# Antibody Fv variants against ribonuclease P protein

The starting design was an antibody Fv that sat against a helical stretch of the ribonuclease P protein component from Actinomycetota.

Target: MKTGSKTSGQATVLYLQRDESLTHARFGFIVSKAVAGAIGRNLIKRRLRAIAKEILENHPKGFNAVIRAMPEAKGFEWNRLHQEVLSNVNAALNK

Starting design: VH: EVKLLESGPGLVQPSQTLSLTCTVSGFSLTDYEVSWVRQPPGKGLEWIAAILSDTAAAYNSALKSRLSINRDTSKSQVFLKMNSLQTEDTAIYFCTRINDNRQLDYWGPGTMVTVSS VL: DIQMTQSPPSLSASLGDKVTITCQASQDIDDFLAWYQQKPGKAPRQLIRYASQLDLGTPSRFSGSGSGRDFSFSISNVASEDIASYYCLQFDNDFTFGAGTKLEIK

Folding the sequences together gives this model.
């Protein structure tokens, strides 16, 4: 997990490892109990999965990524979370 | 059109297991979570449980040991079981939808469950 | 395990009055509080989300305020259709309803 890049936002931390030999790309998600109750964690994961699906349509291979939610994610609106994650993934892929 | 409809046994005896079904339409159980809320006659609302879109469950801690919640996505149904019923479990049982902002936005009409010997 | 203390348990008001209901959370819940109306024999209906934001179709005479632990809900210019029970709901850590307030019109 500590190989590759780490990109921190206000509500998320992105861990991304590039590997051009990969024929696919993958996202994992970590939302701990410190962030929210069970219902809130499920909602945050669902939002992150939707954003990741959009990213994978444009970047279908060559990396593995994990997105960890911070407590601030519980209060983010969809658009704010979406913009942060897109920005961070794009930054990580351009390094 | 979003709809939720509860069904259940009506009358049950103490110590038995309650089985309730919520049938939903107008949305997919993979997209939205469903929750159960009960209301004893003349009393307030009490949240009971939710089935989450990733098939995990959330429970009211005071009731957790007696509850299980499951779903059948292909039938658009959510199932609640409550063991060891007592007369204090007499209530109207509602199912309701949890939206993307954690609001309970659509409610069924409720089903009355009476626990009596 | 968040407790919600709602008061008063009942209110009696005249048409046109302003009434206020309060909820207190046992811990800081930011603005993750909603207010519900339940008319006799009906399922509850959400009126207010995020402590102060009126849901679509909620008349402007309803209002909510507060954050942290202390919240209030008011009806200005009470009308006969406002006969109902009112509940706060915290949605910060799963769900907890307040005990409810029954509003009657005299």
């Amino acid at each position: 997990m500590k190989t590759g890049s780490k990109t921190s936002g206000q509500a998320t931390v992105l861990y991304l490892q590039r590997d051009e030999s990969l024929t696919h790309a993958r996202f994992g998600f970590i939302v701990s109990k410190a962030v929210a109750g069970a219902i809130g964690r499920n909602l945050i994961k669902r939002r992150l999965r939707a954003i990741a699906k959009e990213i994978l349509e444009n970047h279908p291979k060559g990396f593995n990524a994990v997105i960890r939610a911070m407590p601030e994610a519980k209060g983010f609106e969809w658009n704010r979370l979406h913009q942060e994650v897109l920005s961070n993934v794009n930054a990580a892929l351009n390094k | 059109e979003v709809k939720l409809l509860e069904s259940g046994p009506g009358l049950v005896q103490p110590s038995q297991t309650l089985s309730l079904t919520c049938t939903v339409s107008g949305f997919s159980l993979t997209d939205y979570e469903v929750s159960w809320v009960r209301q004893p006659p003349g009393k307030g609302l009490e949240w009971i449980a939710a089935i989450l879109s990733d098939t995990a469950a959330a429970y009211n801690s005071a009731l957790k040991s007696r509850l299980s919640i499951n779903r059948d996505t292909s039938k658009s149904q959510v199932f609640l079981k409550m063991n060891s019923l007592q007369t204090e479990d007499t209530a109207i049982y509602f199912c309701t939808r949890i939206n993307d902002n954690r609001q309970l936005d659509y409610w069924g009409p409720g089903t009355m469950v009476t626990v009596s010997s | 395990d968040i407790q919600m203390t709602q008061s008063p348990p009942s209110l009696s008001a005249s048409l046109g009055d302003k009434v206020t209901i309060t909820c207190q959370a046992s811990q800081d819940i930011d603005d993750f509080l909603a207010w519900y109306q339940q008319k006799p024999g009906k399922a509850p209906r959400q009126l207010i989300r995020y402590a102060s934001q009126l849901d679509l179709g909620t008349p402007s005479r309803f209002s909510g305020s507060g954050s942290g632990r202390d919240f209030s809900f008011s009806i200005s210019n009470v009308a006969s259709e406002d006969i109902a029970s009112y509940y706060c709901l915290q949605f910060d850590n799963d769900f907890t309803f307040g005990a409810g307030t029954k509003l009657e019109i005299k």

Each chain is numbered sequentially. H: and L: mark the binder's heavy and light chains, and target residues have no prefix. All structures and effects on binding were computed from structure predictions, not measured.

H:A50, H:L52, H:I98, L:D94 and L:F95 surrounded the target's I39. H:S53 and H:D54 hydrogen-bonded to N42, while H:E33 and H:D100 formed salt bridges with R46, and L:D92 with K74.

## 1. L:D92L

L:D92 in CDR-L3 paired with K74. Through its change to leucine, predicted affinity fell. The variant could not be placed reliably on the target, perhaps because K74 had lost its charge partner.

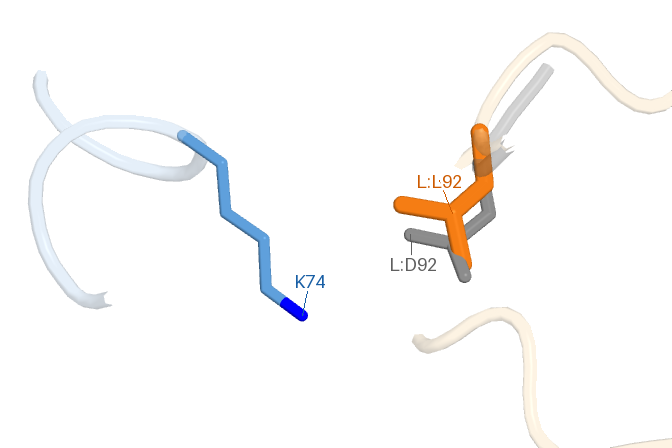
L:D92L near K74, with the old side chain gray, the new one orange and target residues blue. The close-ups each come from a single predicted structure, whose polar contacts are dashed; some don't hold up in repeat predictions, and the text doesn't count them.

## 2. H:D31L, H:L52N and H:A58F

The H:D31 backbone hydrogen-bonded to R46, H:L52 lay against A38, I39 and N42, and H:A58 grazed A38 and I39. The substitutions were expected to lower affinity. No dependable pose emerged, and lost nonpolar contact or crowding near I39 could each be responsible.

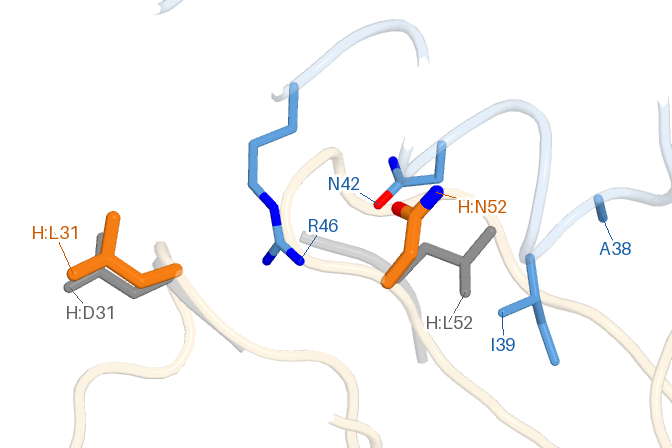
H:L52N and H:D31L laid onto the earlier pose, with A38, I39, N42 and R46.

## 3. H:D100T and H:N101E

In CDR-H3, H:D100 paired with R46, and both its backbone and H:N101 hydrogen-bonded to R47. Modelling suggested that the changes hindered recognition. The binding mode became uncertain, so moving the acid along the loop apparently failed to replace those bonds.

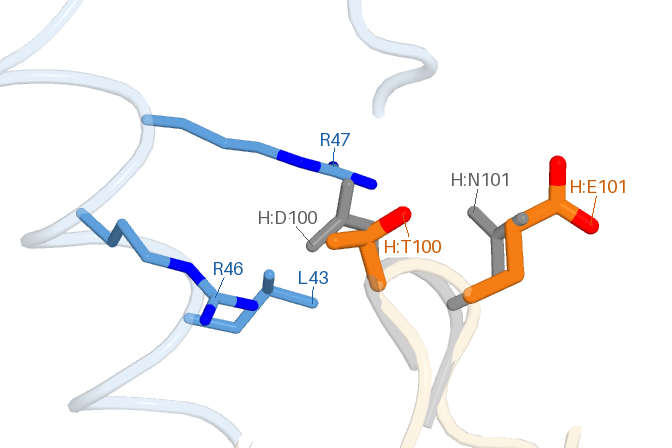
H:D100T and H:N101E laid onto the earlier pose, with L43, R46 and R47.

## 4. L:D92A and L:D94G

L:D92 paired with K74, while L:D94 rested on G37 and I39 and hydrogen-bonded to the backbone of A38 and I39. In this binder, the substitutions reduced predicted binding. No convincing placement was found, plausibly because neither alanine nor glycine offers a polar side chain.

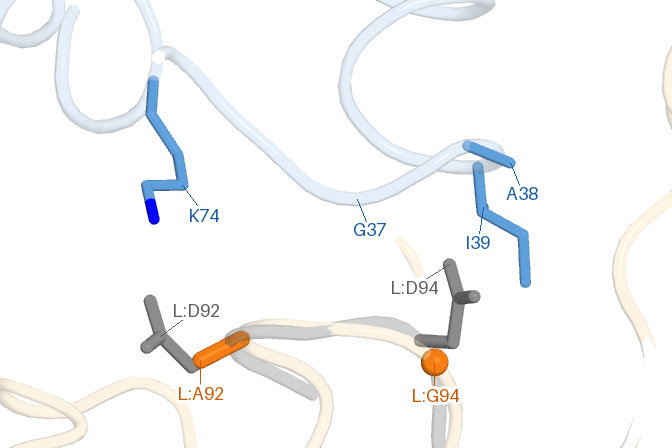
L:D94G and L:D92A laid onto the earlier pose, with G37, A38, I39 and K74.

## 5. H:Y32S and H:L52S

H:Y32 only brushed R46, whereas H:L52 covered A38, I39 and N42. The serines weakened computed binding. The pose was again unresolved. Both failed variants at H:L52 had made it polar, though neither isolated that change.

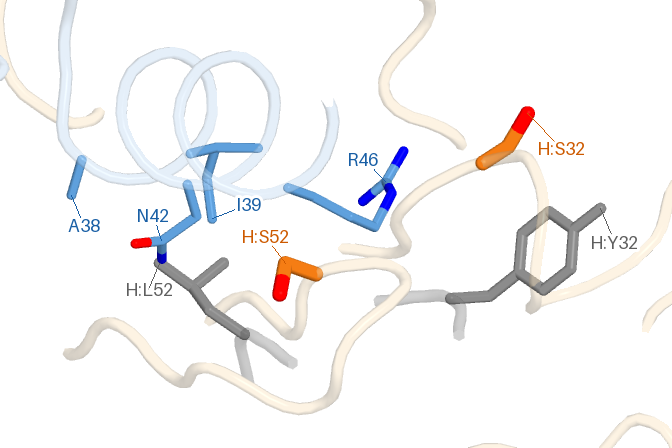
H:L52S and H:Y32S near A38, I39, N42 and R46.

## 6. L:D92Q

This substitution put a neutral amide in place of the acid that paired with K74. Predicted affinity dropped. With no trustworthy pose to inspect, the likeliest reading was that polarity alone could not replace the charge.

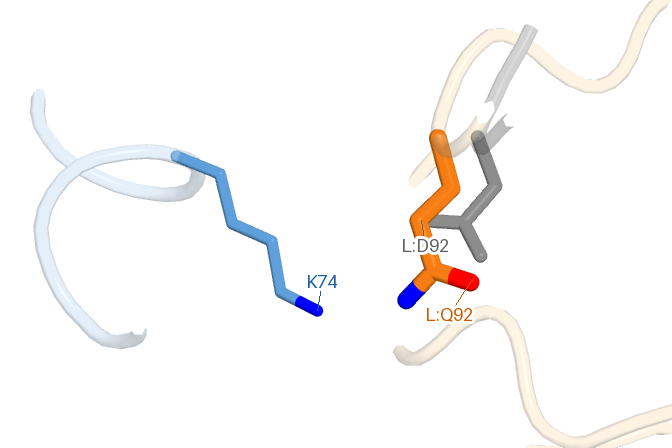
L:D92Q near K74.

## 7. H:D54E

H:D54 in CDR-H2 hydrogen-bonded to N42. Glutamate was expected to raise affinity, and the variant became the best design so far. H:E54 bonded to N42 through its backbone, lay along N42, K45 and R46, and formed a salt bridge with R49. Its longer reach probably outweighed the loss of the bond from H:S53 to N42.

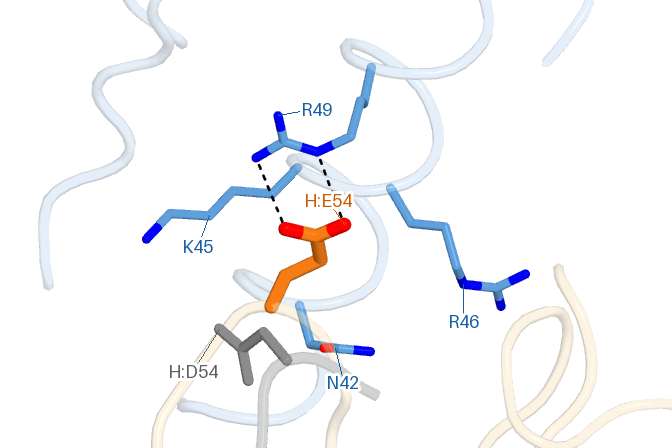
H:D54E with N42, K45, R46 and R49.

## 8. H:E33L and L:D30S

H:E33 in CDR-H1 bonded to N42 and paired with R46, while L:D30 had no lasting target contact. Modelling suggested that the changes greatly enhanced recognition, and both were carried forward.

H:L33 settled against L43, and L:S30 stayed clear. R46 lost its bonds to H:D31 and H:D100, gained one to the H:T30 backbone, and lay near the like-charged H:R71. The L:D92 backbone also bonded to K74. A nonpolar partner for L43 plausibly explained the gain, but neither substitution was tested alone.

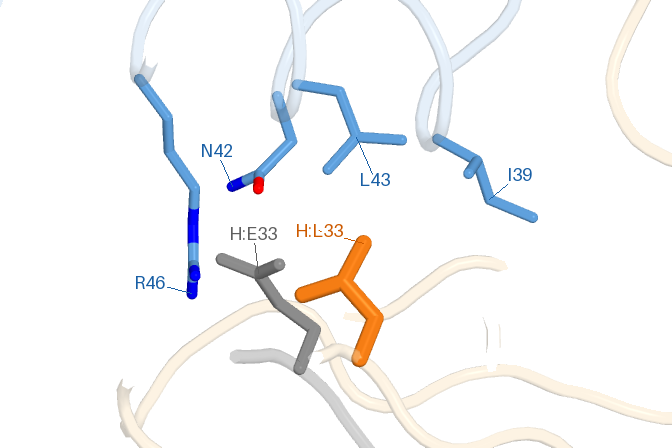
H:E33L with I39, N42, L43 and R46.

## 9. H:R102M, L:N93D and L:D94N

H:R102 leaned on K74 and bonded to its backbone, L:N93 skimmed G37, and L:D94 held the backbone of A38 and I39. Together, the substitutions sharply reduced predicted binding.

H:M102 contacted I39 and L43 instead of K74. L:D93 remained peripheral, and L:N94 kept the backbone bonds but no longer rested on G37. Losing the hold on K74 or the charge at L:94 may have mattered.

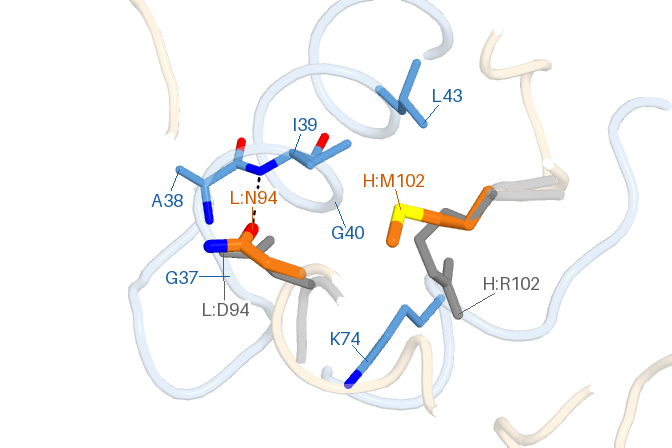
L:D94N and H:R102M with G37, A38, I39, G40, L43 and K74.

## 10. H:R102E

This substitution reversed the charge of the residue bonded to the K74 backbone. It weakened modelled binding. H:E102 bonded to the backbone of G37 and G40 in a shifted pose, where H:W47 and H:A50 left I39 and H:L52 left A38. New backbone bonds elsewhere apparently did not compensate.

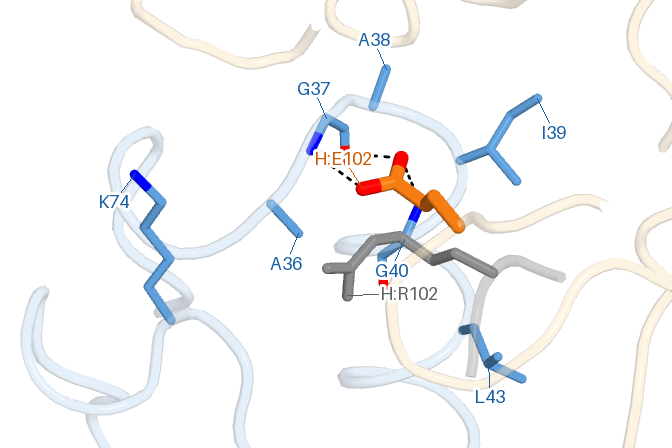
H:R102E with A36 through G40, L43 and K74.

## 11. L:N93D

L:N93 made only glancing contact with G37. With aspartate there, predicted affinity held about steady, and the change was not kept. The contact stayed marginal, suggesting that variant 9's loss came mainly from its other substitutions.

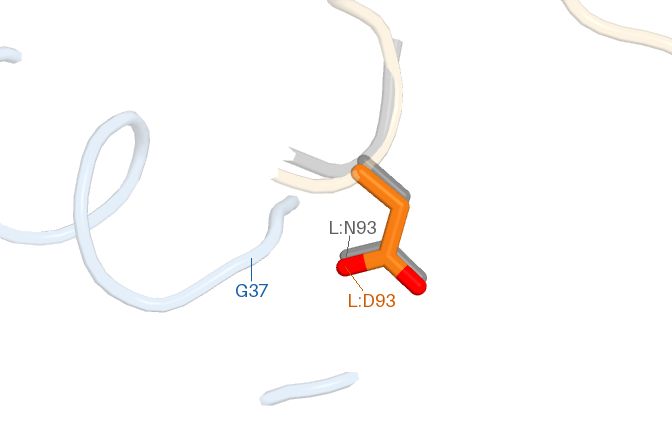
L:N93D near G37.

## 12. H:N99D, H:R102E and L:D92Y

H:N99 grazed L43, H:R102 bonded to the K74 backbone, and L:D92 held K74 through a salt bridge and a backbone bond. The combination was expected to raise affinity and became the best design so far.

H:E102 now paired with K74 and lay against I39 and L43, while H:D99 and L:Y92 touched the target only lightly. The backbones of L:F91 and H:D31 gained bonds to K74 and R46, respectively. Since H:R102E alone and earlier replacements of L:D92 had fared worse, K74 may favor a single acidic partner from either chain. A contribution from H:N99D could not be excluded.

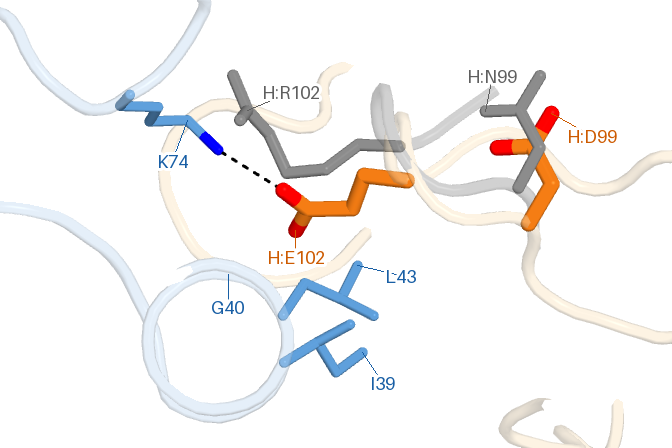
H:R102E and H:N99D with I39, G40, L43 and K74.

## 13. H:T30Q and H:E102Y

The H:T30 backbone bonded to R46, and H:E102 paired with K74 while contacting I39 and L43. Modelling suggested that the changes severely hindered recognition.

H:Q30 kept its backbone bond. H:Y102 lay against G40 and L43 and bonded to the K74 backbone, and L:Y92 replaced L:F91 in bonding to K74. The lysine had no salt bridge left, which probably contributed.

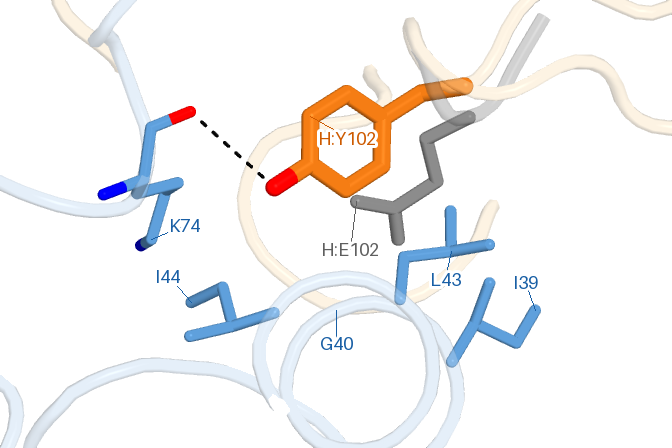
H:E102Y with I39, G40, L43, I44 and K74.

## 14. H:L29A, H:N101H and L:N93K

H:N101 hydrogen-bonded to R47, while H:L29 and L:N93 merely brushed R46 and G37, respectively. In this binder, the substitutions greatly reduced computed binding.

H:H101 gave up R47 and only skimmed G75, H:A29 lost contact, and L:K93 grazed A38. H:E102 also slipped off I39 and L43. The lost R47 bond or the added lysine facing a basic target may have been responsible.

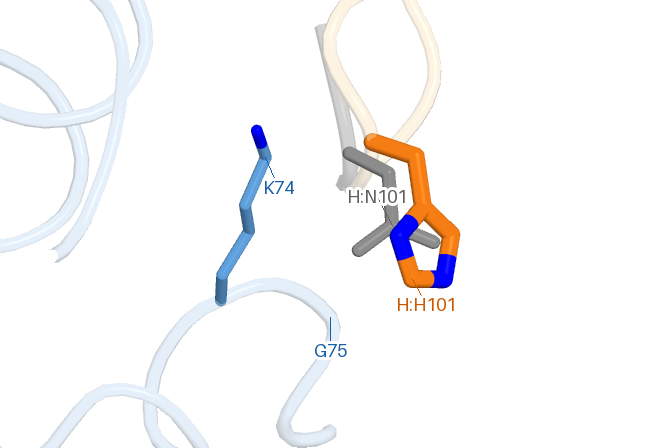
H:N101H near K74 and G75, with the old binder laid onto the new pose.

## 15. L:D94N

L:D94 rested on G37, A38 and I39 and bonded to the backbone of the latter two. Asparagine weakened predicted binding. L:N94 hardly reached A38 and I39, and the pose moved, drawing H:W47 off I39 and H:D31 from R46 to R47. Backbone NH groups at the start of a helix suit a carboxylate, which probably made aspartate the firmer anchor.

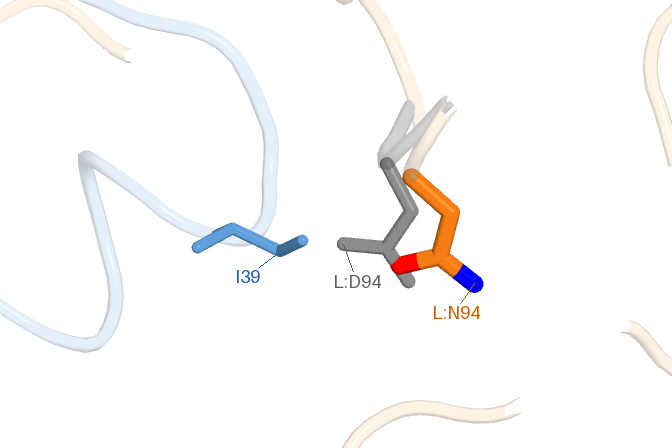
L:D94N near I39, with the old binder laid onto the new pose.

## 16. H:L52E

H:L52 covered A38, I39 and N42. Through its change to glutamate, predicted affinity fell steeply. H:E52 hydrogen-bonded to N42, but the binder shifted and H:W47 and H:A50 lost I39. As variants 2 and 5 had hinted, this patch seemed to need a nonpolar side chain.

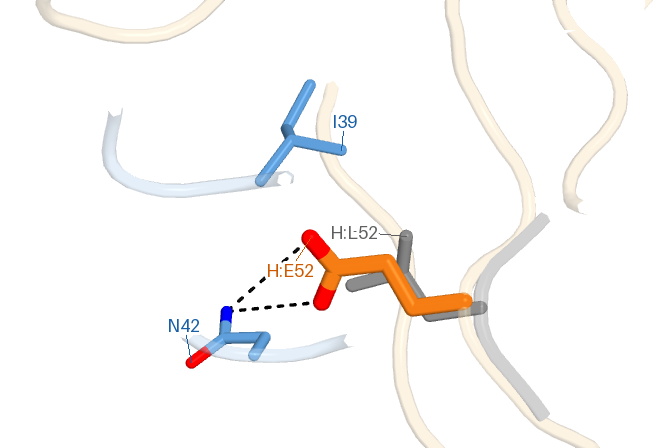
H:L52E near I39 and N42, with the old binder laid onto the new pose.

## 17. L:Y92T, L:N93G and L:D94H

L:Y92 lightly touched A36, G37 and K74, L:N93 skimmed G37, and L:D94 bonded to the backbone of A38 and I39. The substitutions were expected to lower affinity substantially.

L:T92 made a backbone-to-backbone bond with A38, L:G93 grazed A38 and I39, and L:H94 had no stable contact. The pose shifted, taking H:W47 and H:A50 off I39. Losing the aspartate anchor was a likely contributor.

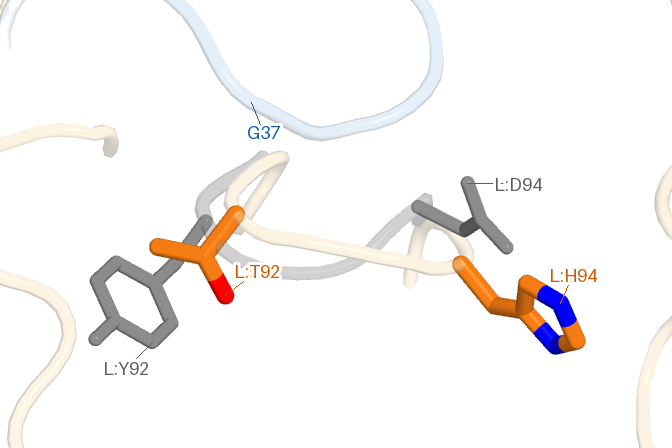
L:D94H and L:Y92T near G37, with the old binder laid onto the new pose.

## The best design

Variant 12 was best overall, carrying H:E33L, H:D54E, H:N99D, H:R102E, L:D30S and L:D92Y. Its interface was modelled with confidence, and its predicted binding was far better than the starting design's.

Final design: VH: EVKLLESGPGLVQPSQTLSLTCTVSGFSLTDYLVSWVRQPPGKGLEWIAAILSETAAAYNSALKSRLSINRDTSKSQVFLKMNSLQTEDTAIYFCTRIDDNEQLDYWGPGTMVTVSS VL: DIQMTQSPPSLSASLGDKVTITCQASQDISDFLAWYQQKPGKAPRQLIRYASQLDLGTPSRFSGSGSGRDFSFSISNVASEDIASYYCLQFYNDFTFGAGTKLEIK

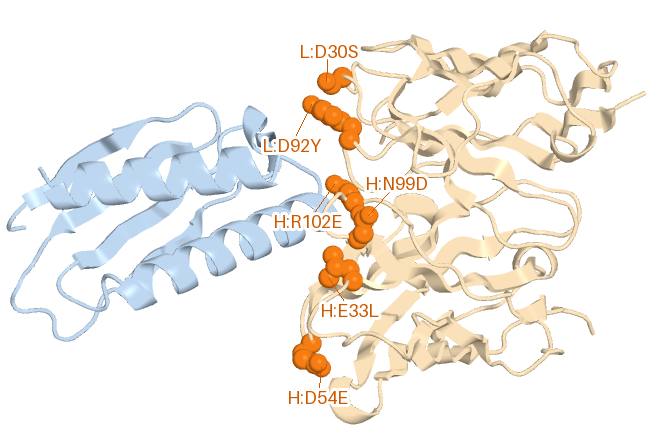
The final complex, with the target pale blue, the binder pale orange and side chains differing from the start as orange spheres.

## What this target wants

The predictions favored nonpolar cover for I39 and L43. H:W47, H:A50, H:L52, H:A58, H:I98 and L:F95 enclosed I39, and H:L33 met L43.

Around that core, they favored aspartate at L:94 for the backbone of A38 and I39, and an acid for K74, supplied by H:E102 once L:D92 was gone. Asparagine at H:101 bonded to R47, while backbone bonds from H:T30 and H:D31 sufficed for R46. Glutamate at H:54 helped when introduced, although its R49 salt bridge was not among the final contacts.

The predictions disfavored polar residues at H:52, replacing L:D94, leaving K74 without an acidic partner, and changes that pulled the binder off I39.